Engineer: The target is a stage 0 sporulation protein A homolog from the Terrabacteria group.

Its sequence: MRILLVEDELRMAQALCELLRQEKDEVDHFADGLEGLEAIETGIYDVVILDVMLPHMNGFEIVKRARQKGIHTPVLMLTAKGEVDDKVMGLDCGADDYLTKPFATKELLARIRALTRRQTGDIDGLLHFGDITLNTHTLTLSCNENSVKLSEKEFHILEYLIANQGQILTREQLALKIWGYDSEAEYNNVEVYISFTRRKLRFVNAKTEIKAIRGIGYELRDENV

The starting 63-residue minibinder: MSPDERELWRLIDRFADHISREELERFIHRAKRGEVGPAPRSLADLVAILRERLAVVEREARQ

Modelled complex:
């Protein structure tokens, strides 16, 4: 996969390039917003990692101009803490996701996988719980002989529940993990997508189910345990 | 689980007989933006909107 990184802080840029190259990705780096825009316009990249604060042209303007030229390459914005207006502006300019600095390495990689559908889960790219298997590469839910494709939100809900098996995840934890900063629709997104995900589990005839714990949150349960 | 969440689960199951998940998801997003009436301010508001929409969808399927 070819990744464009536009970041003017050289220590961070070097660390990010090293991280992404360890994942066997090719990374091109630019420290200047205008050079970043020119690179996006080539159309060769599978995903763009783009800092907001850049010399000559900020990240929001870069995305806006790329979208106006019909370039739809997925963009992950890197934002500073406390830049709520910047996050809203990023959504208005056509960015696909954003990540607040400082961030964990695993969080960055997970968001890149979500934008490109590339997954580097367990060794074989499979997550297991009870009678279900989640293919992190294809976003496929399987139970015995049955399988179904998941939307990205459905996949991430199950992934998060599996990673925290045996724990009740609150509505706020799910909202933050899956949507982050979507304040306009935040109230009932969790309930809607939990319902969609529950339906996918029933579709594959899984005994594993999502339990709604009144007043607390949700957990993934294997009914055979 | 709250009565409203139980009803949401029931309604989504009923919608699946008539429209795709993507079509339902698109409708829900329009409703939250206020494009199909006042935007819901609670889960109960969303349930009421979905109840009304389901009645329309089921009526059209009988024709």
């Amino acid at each position: 996969m070819r990744i464009l990184l536009v970041e003017d802080e050289l220590r961070m840029a070097q660390a990010l390039c090293e991280l992404l190259r360890q994942e066997k990705d090719e990374v091109d780096h630019f420290a200047d917003g205008l050079e970043g825009l020119e690179a996006i316009e080539t159309g060769i990249y599978d995903v763009v990692i783009l800092d907001v604060m850049l010399p000559h042209m900020n990240g929001f303007e870069i995305v806006k101009r790329a979208r106006q030229k019909g370039i739809h390459t997925p963009v992950l914005m890197l934002t500073a803490k406390g830049e709520v207006d910047d996050k809203v502006m990023g959504l208005d300019c056509g960015a696909d996701d954003y990540l607040t600095k400082p961030f964990a390495t695993k969080e960055l990689l997970a968001r890149i996988r979500a934008l490109t559908r590339r997954q580097t889960g367990d060794i074989d790219g499979l997550l297991h719980f009870g009678d279900i298997t989640l293919n992190t590469h294809t976003l496929t839910l399987s139970c015995n002989e049955n399988s179904v494709k998941l939307s990205e939100k459905e996949f991430h809900i199950l992934e998060y529940l599996i990673a925290n098996q045996g724990q009740i995840l609150t509505r706020e934890q799910l909202a933050l993990k899956i949507w982050g900063y979507d304040s306009e629709a935040e109230y009932n997104n969790v309930e809607v997508y939990i319902s969609f995900t529950r339906r996918k589990l029933r579709f594959v005839n899984a005994k594993t189910e999502i339990k709604a714990i009144r007043g607390i949150g949700y957990e993934l349960r294997d009914e055979n345990v | 689980m709250s009565p409203d969440e139980r009803e949401l689960w029931r309604l989504i199951d009923r919608f699946a007989d008539h429209i795709s998940r993507e079509e339902l998801e698109r409708f829900i997003h329009r409703a939250k933006r206020g494009e199909v009436g006042p935007a819901p301010r609670s889960l109960a508001d969303l349930v009421a909107i979905l109840r009304e929409r389901l009645a329309v969808v089921e009526r059209e399927a009988r024709q």

Where does the binder sit?

Analyst: Mainly along a target helix where V192, Y193 and F196 offer packing surfaces beside the positively charged R198, R199 and R202. Every structure and outcome here is computed rather than measured.

Engineer: Would the first trial, M1->F + E5->R + R21->K, likely compromise the binder's hold?

Analyst: Yes, it likely would. Originally, binder M1 rests against target A212, E5 hydrogen-bonds to target Y218, and R21 pairs with target E154. The variant cannot be placed reliably, and no single mutation can be blamed.

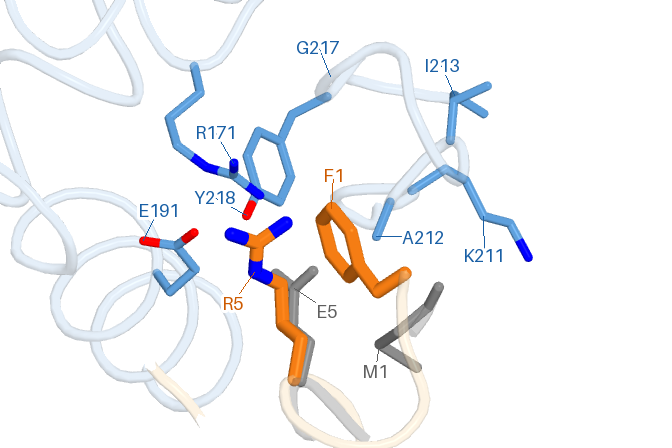
E5->R + M1->F overlaid on the earlier pose near target A212 and Y218, with old side chains gray, new ones orange and target residues blue. Throughout, dashed lines are the polar contacts of just the one model drawn; the text counts only contacts that most of the models share.

Engineer: Assume E5->D + I12->V + H29->N were introduced. Is binding predicted to drop?

Analyst: Yes, it is predicted to drop. The side chains meeting target Y218 and F196, E5 and I12, both shorten, while H29 only grazed target Y193. Lost reach is plausible, but the new arrangement is uncertain.

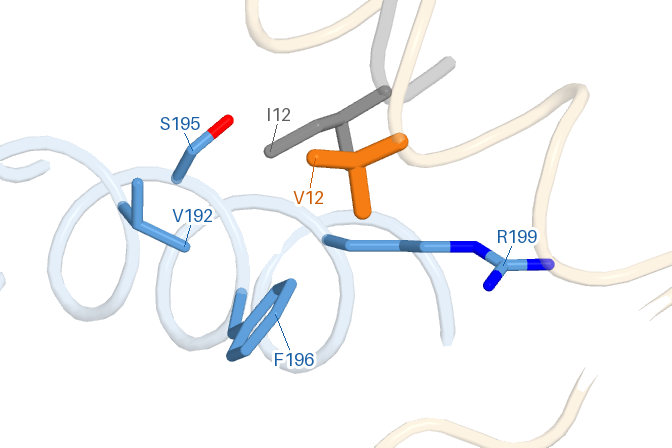
I12->V beside target V192 and F196.

Engineer: Does E5->D alone lose or gain affinity?

Analyst: It loses predicted affinity, and no dependable pose emerges. Aspartate keeps the charge but is one carbon shorter, suggesting that glutamate's reach toward target Y218 matters.

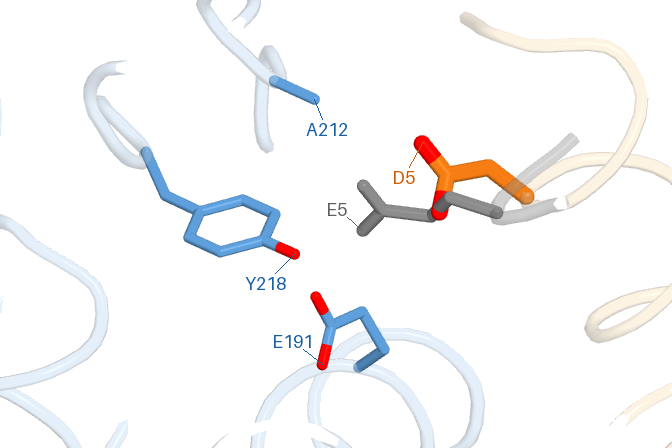
E5->D near target E191 and Y218.

Engineer: Is binding enhanced by E5->N?

Analyst: No, modelled binding is diminished, again without a clear placement. Asparagine can form hydrogen bonds, but it is neutral and may also be too short for target Y218.

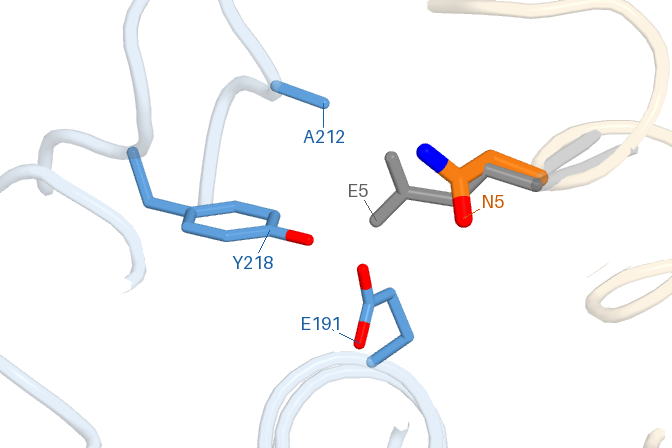
E5->N overlaid on the earlier pose near target Y218.

Engineer: What is the expected outcome of W9->E + A16->L + R26->E?

Analyst: Probably greatly improved binding, so all three carry forward. Binder W9 lay against target S195 and R198, whereas E9 forms a salt bridge with target R202. Binder L16 keeps alanine's contact with target R199 using a larger side chain, and position 26 has no lasting contact either way. An acid plausibly suits this basic patch, though its contribution is not isolated.

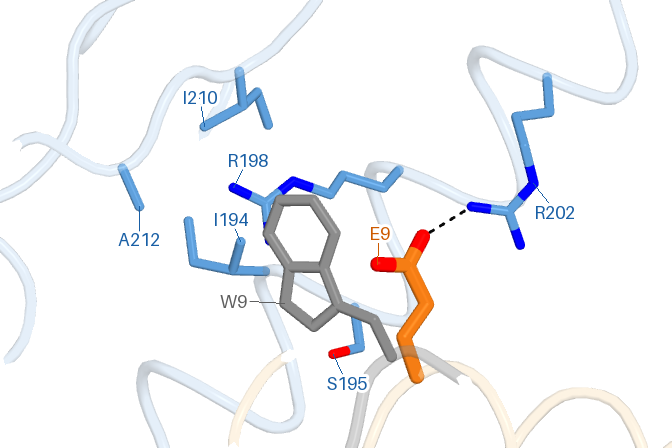
W9->E among target S195, R198 and R202.

Engineer: Tell me whether adding M1->L gains or loses affinity.

Analyst: It loses a great deal of predicted affinity. Binder M1 now lies against target R198, and so does leucine, so the contacts do not explain the loss.

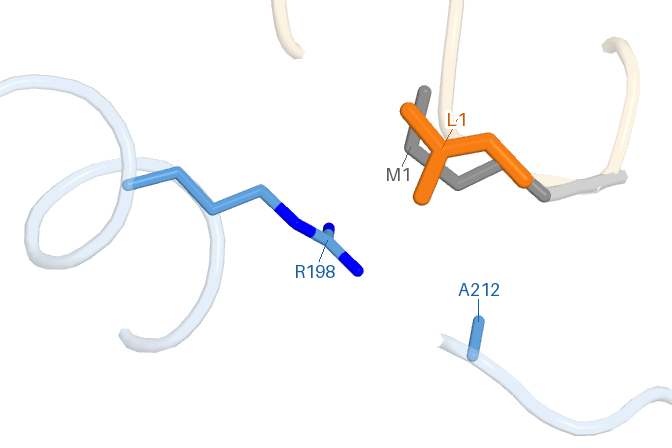
M1->L near target R198 and A212.

Engineer: Would I12->T + R21->E + L24->E + P40->A likely compromise the hold?

Analyst: Yes, probably severely, leaving no trustworthy pose. Binder I12, R21 and L24 all touched target F196, while P40 only brushed target N188. Polar replacements may cover that aromatic ring poorly, and E21 could repel target E154.

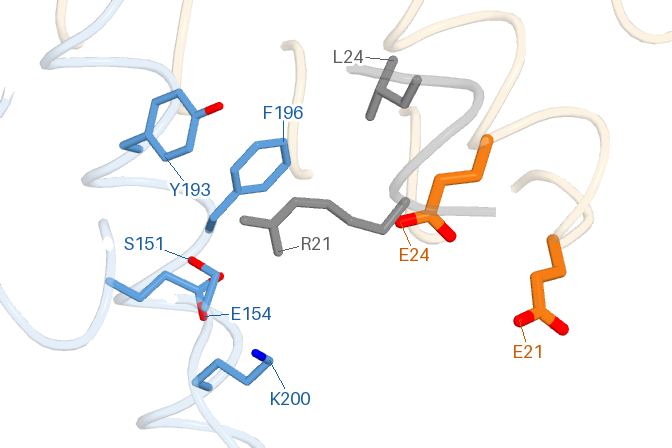
R21->E + L24->E overlaid on the earlier pose near target E154 and F196.

Engineer: Assume I12->H were introduced. Is binding predicted to drop?

Analyst: Yes, a steep drop is predicted. The new contacts are unresolved, but histidine's polar ring is presumably a poor substitute for isoleucine's hydrocarbon against target F196.

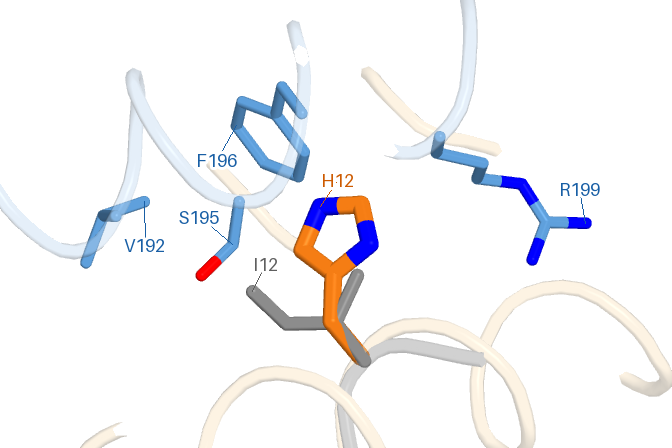
I12->H overlaid on the earlier pose near target V192 and F196.

Engineer: Does R21->Q lose or gain affinity relative to the best design so far?

Analyst: It gains predicted affinity and is kept. Glutamine still lies against target F196 and replaces the salt bridge to target E154 with a hydrogen bond. Removing a positive charge near target K200 probably relieves repulsion. Binder E9 also gains a salt bridge with target R198.

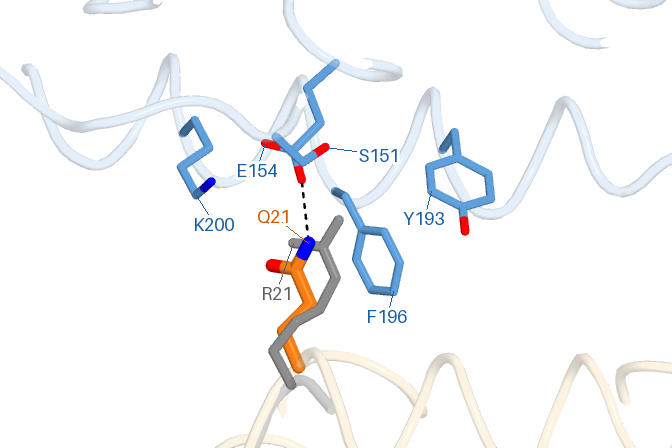
R21->Q among target E154, F196 and K200.

Engineer: Is binding enhanced by I28->T + H29->N + R41->L?

Analyst: No, modelled binding is greatly diminished. Binder I28 sat against target V192, which threonine only skims. N29 makes glancing contacts, and L41 has no steady partner. The binder shifts, losing E5's salt bridge to target R198 and E25's hydrogen bond to target Y193. Weaker nonpolar packing at position 28 may contribute.

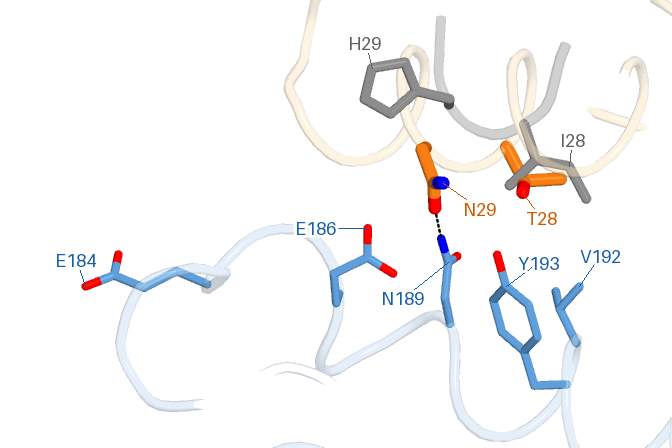
I28->T + H29->N near target N189, V192 and Y193.

Engineer: What is the expected outcome of L8->A + D13->N + P40->V + L43->A?

Analyst: Probably much weaker binding, with no reliable placement. Both leucines met target E191, and L8 also met target V192, so alanines could leave gaps. N13 lacks the charge that paired D13 with target R199 and R202, while P40 only grazed target Y187. These effects cannot be separated.

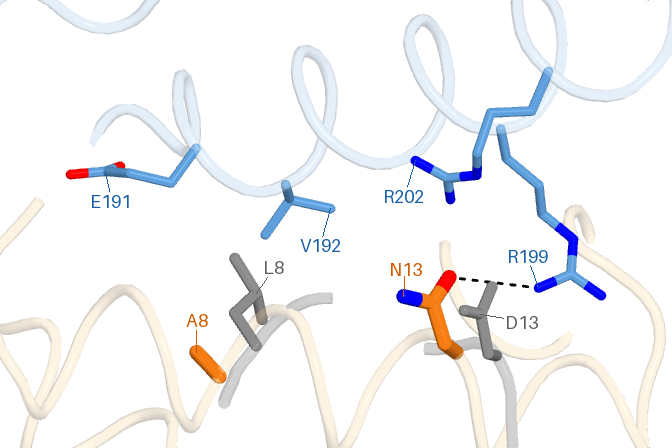
D13->N + L8->A near target E191, V192, R199 and R202.

Engineer: Tell me whether A48->R gains or loses affinity.

Analyst: Neither; predicted affinity is about the same, and the mutation is not kept. This position on the binder's third helix has no lasting target contact with either side chain.

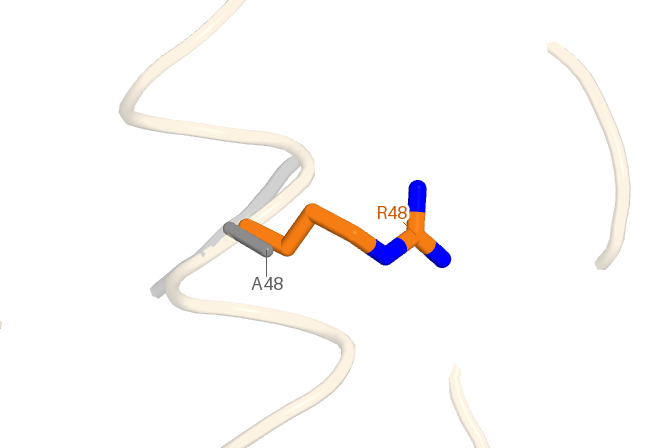
A48->R, with no target residue close enough to draw.

Engineer: Would E5->Y likely compromise the hold?

Analyst: Yes, probably severely. Binder E5 hydrogen-bonds to target Y218 and forms a salt bridge with target R198. Tyrosine still meets target E191 and hydrogen-bonds to R198, but loses Y218 and the charge pairing. Together with the shorter replacements, this suggests that glutamate's particular reach and acidic tip suit the position.

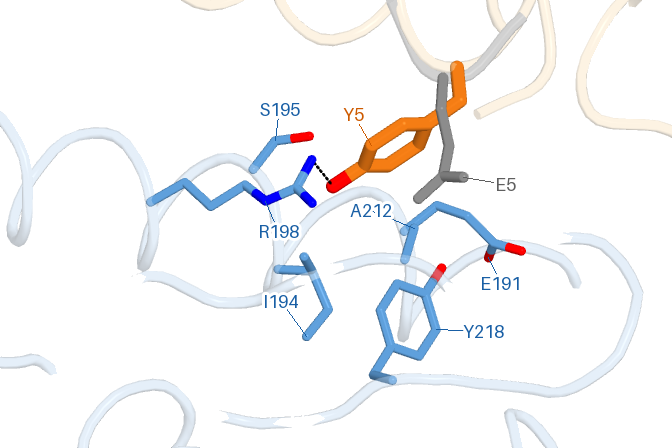
E5->Y among target E191, R198 and Y218.

Engineer: Assume L8->F + L16->I + R41->A + L43->I were introduced. Is binding predicted to drop?

Analyst: Yes, it is predicted to drop sharply. Binder position 8 keeps target V192 but trades E191 for S195, and binder I43 only brushes E191. I16 retains target R199, while A41 loses a faint contact with target Y187. Binder E5 and I12 also lose packing against target Y218 and V192, respectively. Shape may therefore matter even among nonpolar residues.

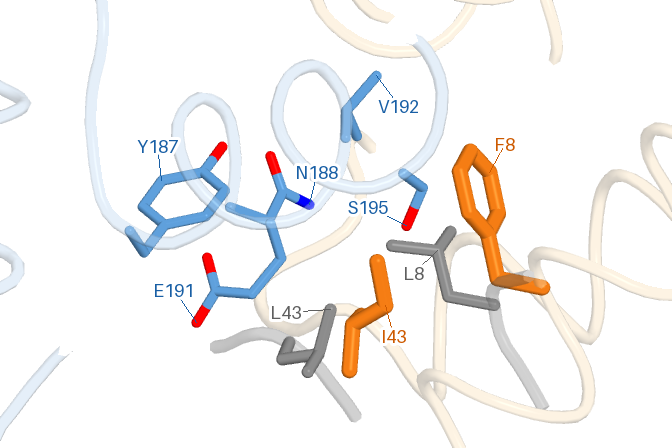
L8->F + L43->I near target E191, V192 and S195.

Engineer: Does R6->E + K32->N + V36->L + R41->Y lose or gain affinity relative to the best design so far?

Analyst: It gains predicted affinity, and all four are kept. Binder position 32 gives up a hydrogen bond to target N189, and both N32 and Y41 settle against target Y187, which R41 only grazed. Binder A39 joins them, and P40 and S42 gain backbone hydrogen bonds to target N188. Positions 6 and 36 still lack steady contacts. The closer fit of this loop may outweigh losses elsewhere, including E5's salt bridge, but no mutation can be credited alone.

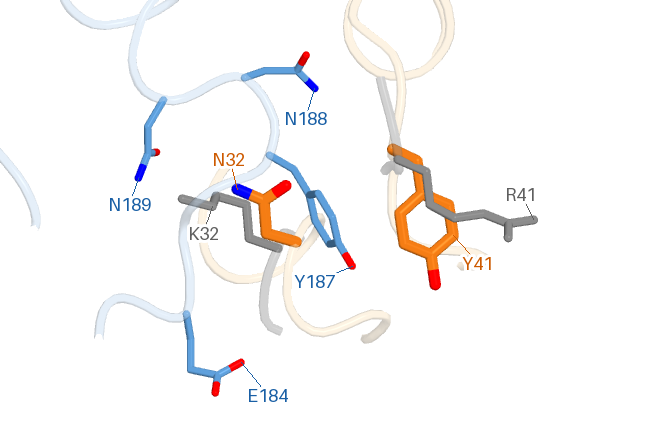
K32->N + R41->Y near target Y187, N188 and N189.

Engineer: Which design is best overall?

Analyst: The one carrying R6->E + W9->E + A16->L + R21->Q + R26->E + K32->N + V36->L + R41->Y, which is predicted to bind far better than the start.

Its sequence: MSPDEEELERLIDRFLDHISQEELEEFIHRANRGELGPAPYSLADLVAILRERLAVVEREARQ

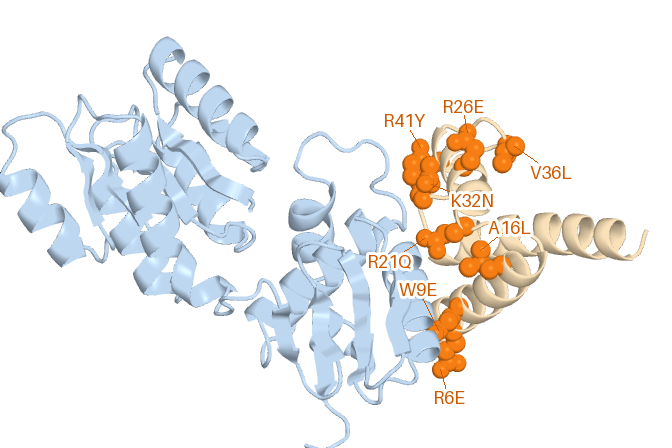
The whole final complex, with the target pale blue, the binder pale orange and the mutated side chains as orange spheres.

Engineer: What does this target want from a binder?

Analyst: The predictions favor a nonpolar center, with binder L8 and I28 against target V192, and binder I12, L16 and L24 around target F196. Beside it, they favor acids at binder positions 9 and 13 facing the target's arginines, glutamate at 5 reaching target Y218, and neutral glutamine at 21 near target E154 and K200. Binder N32, Y41 and L43 appear to suit the target's Y187 and N188 loop, and methionine is preferred to leucine at position 1 for unclear reasons.

They argue against shortening or enlarging binder E5, making the center polar, or reshaping leucines 8 and 43. The evidence is most direct at positions 1, 5, 12 and 21, where single mutations isolate the effect.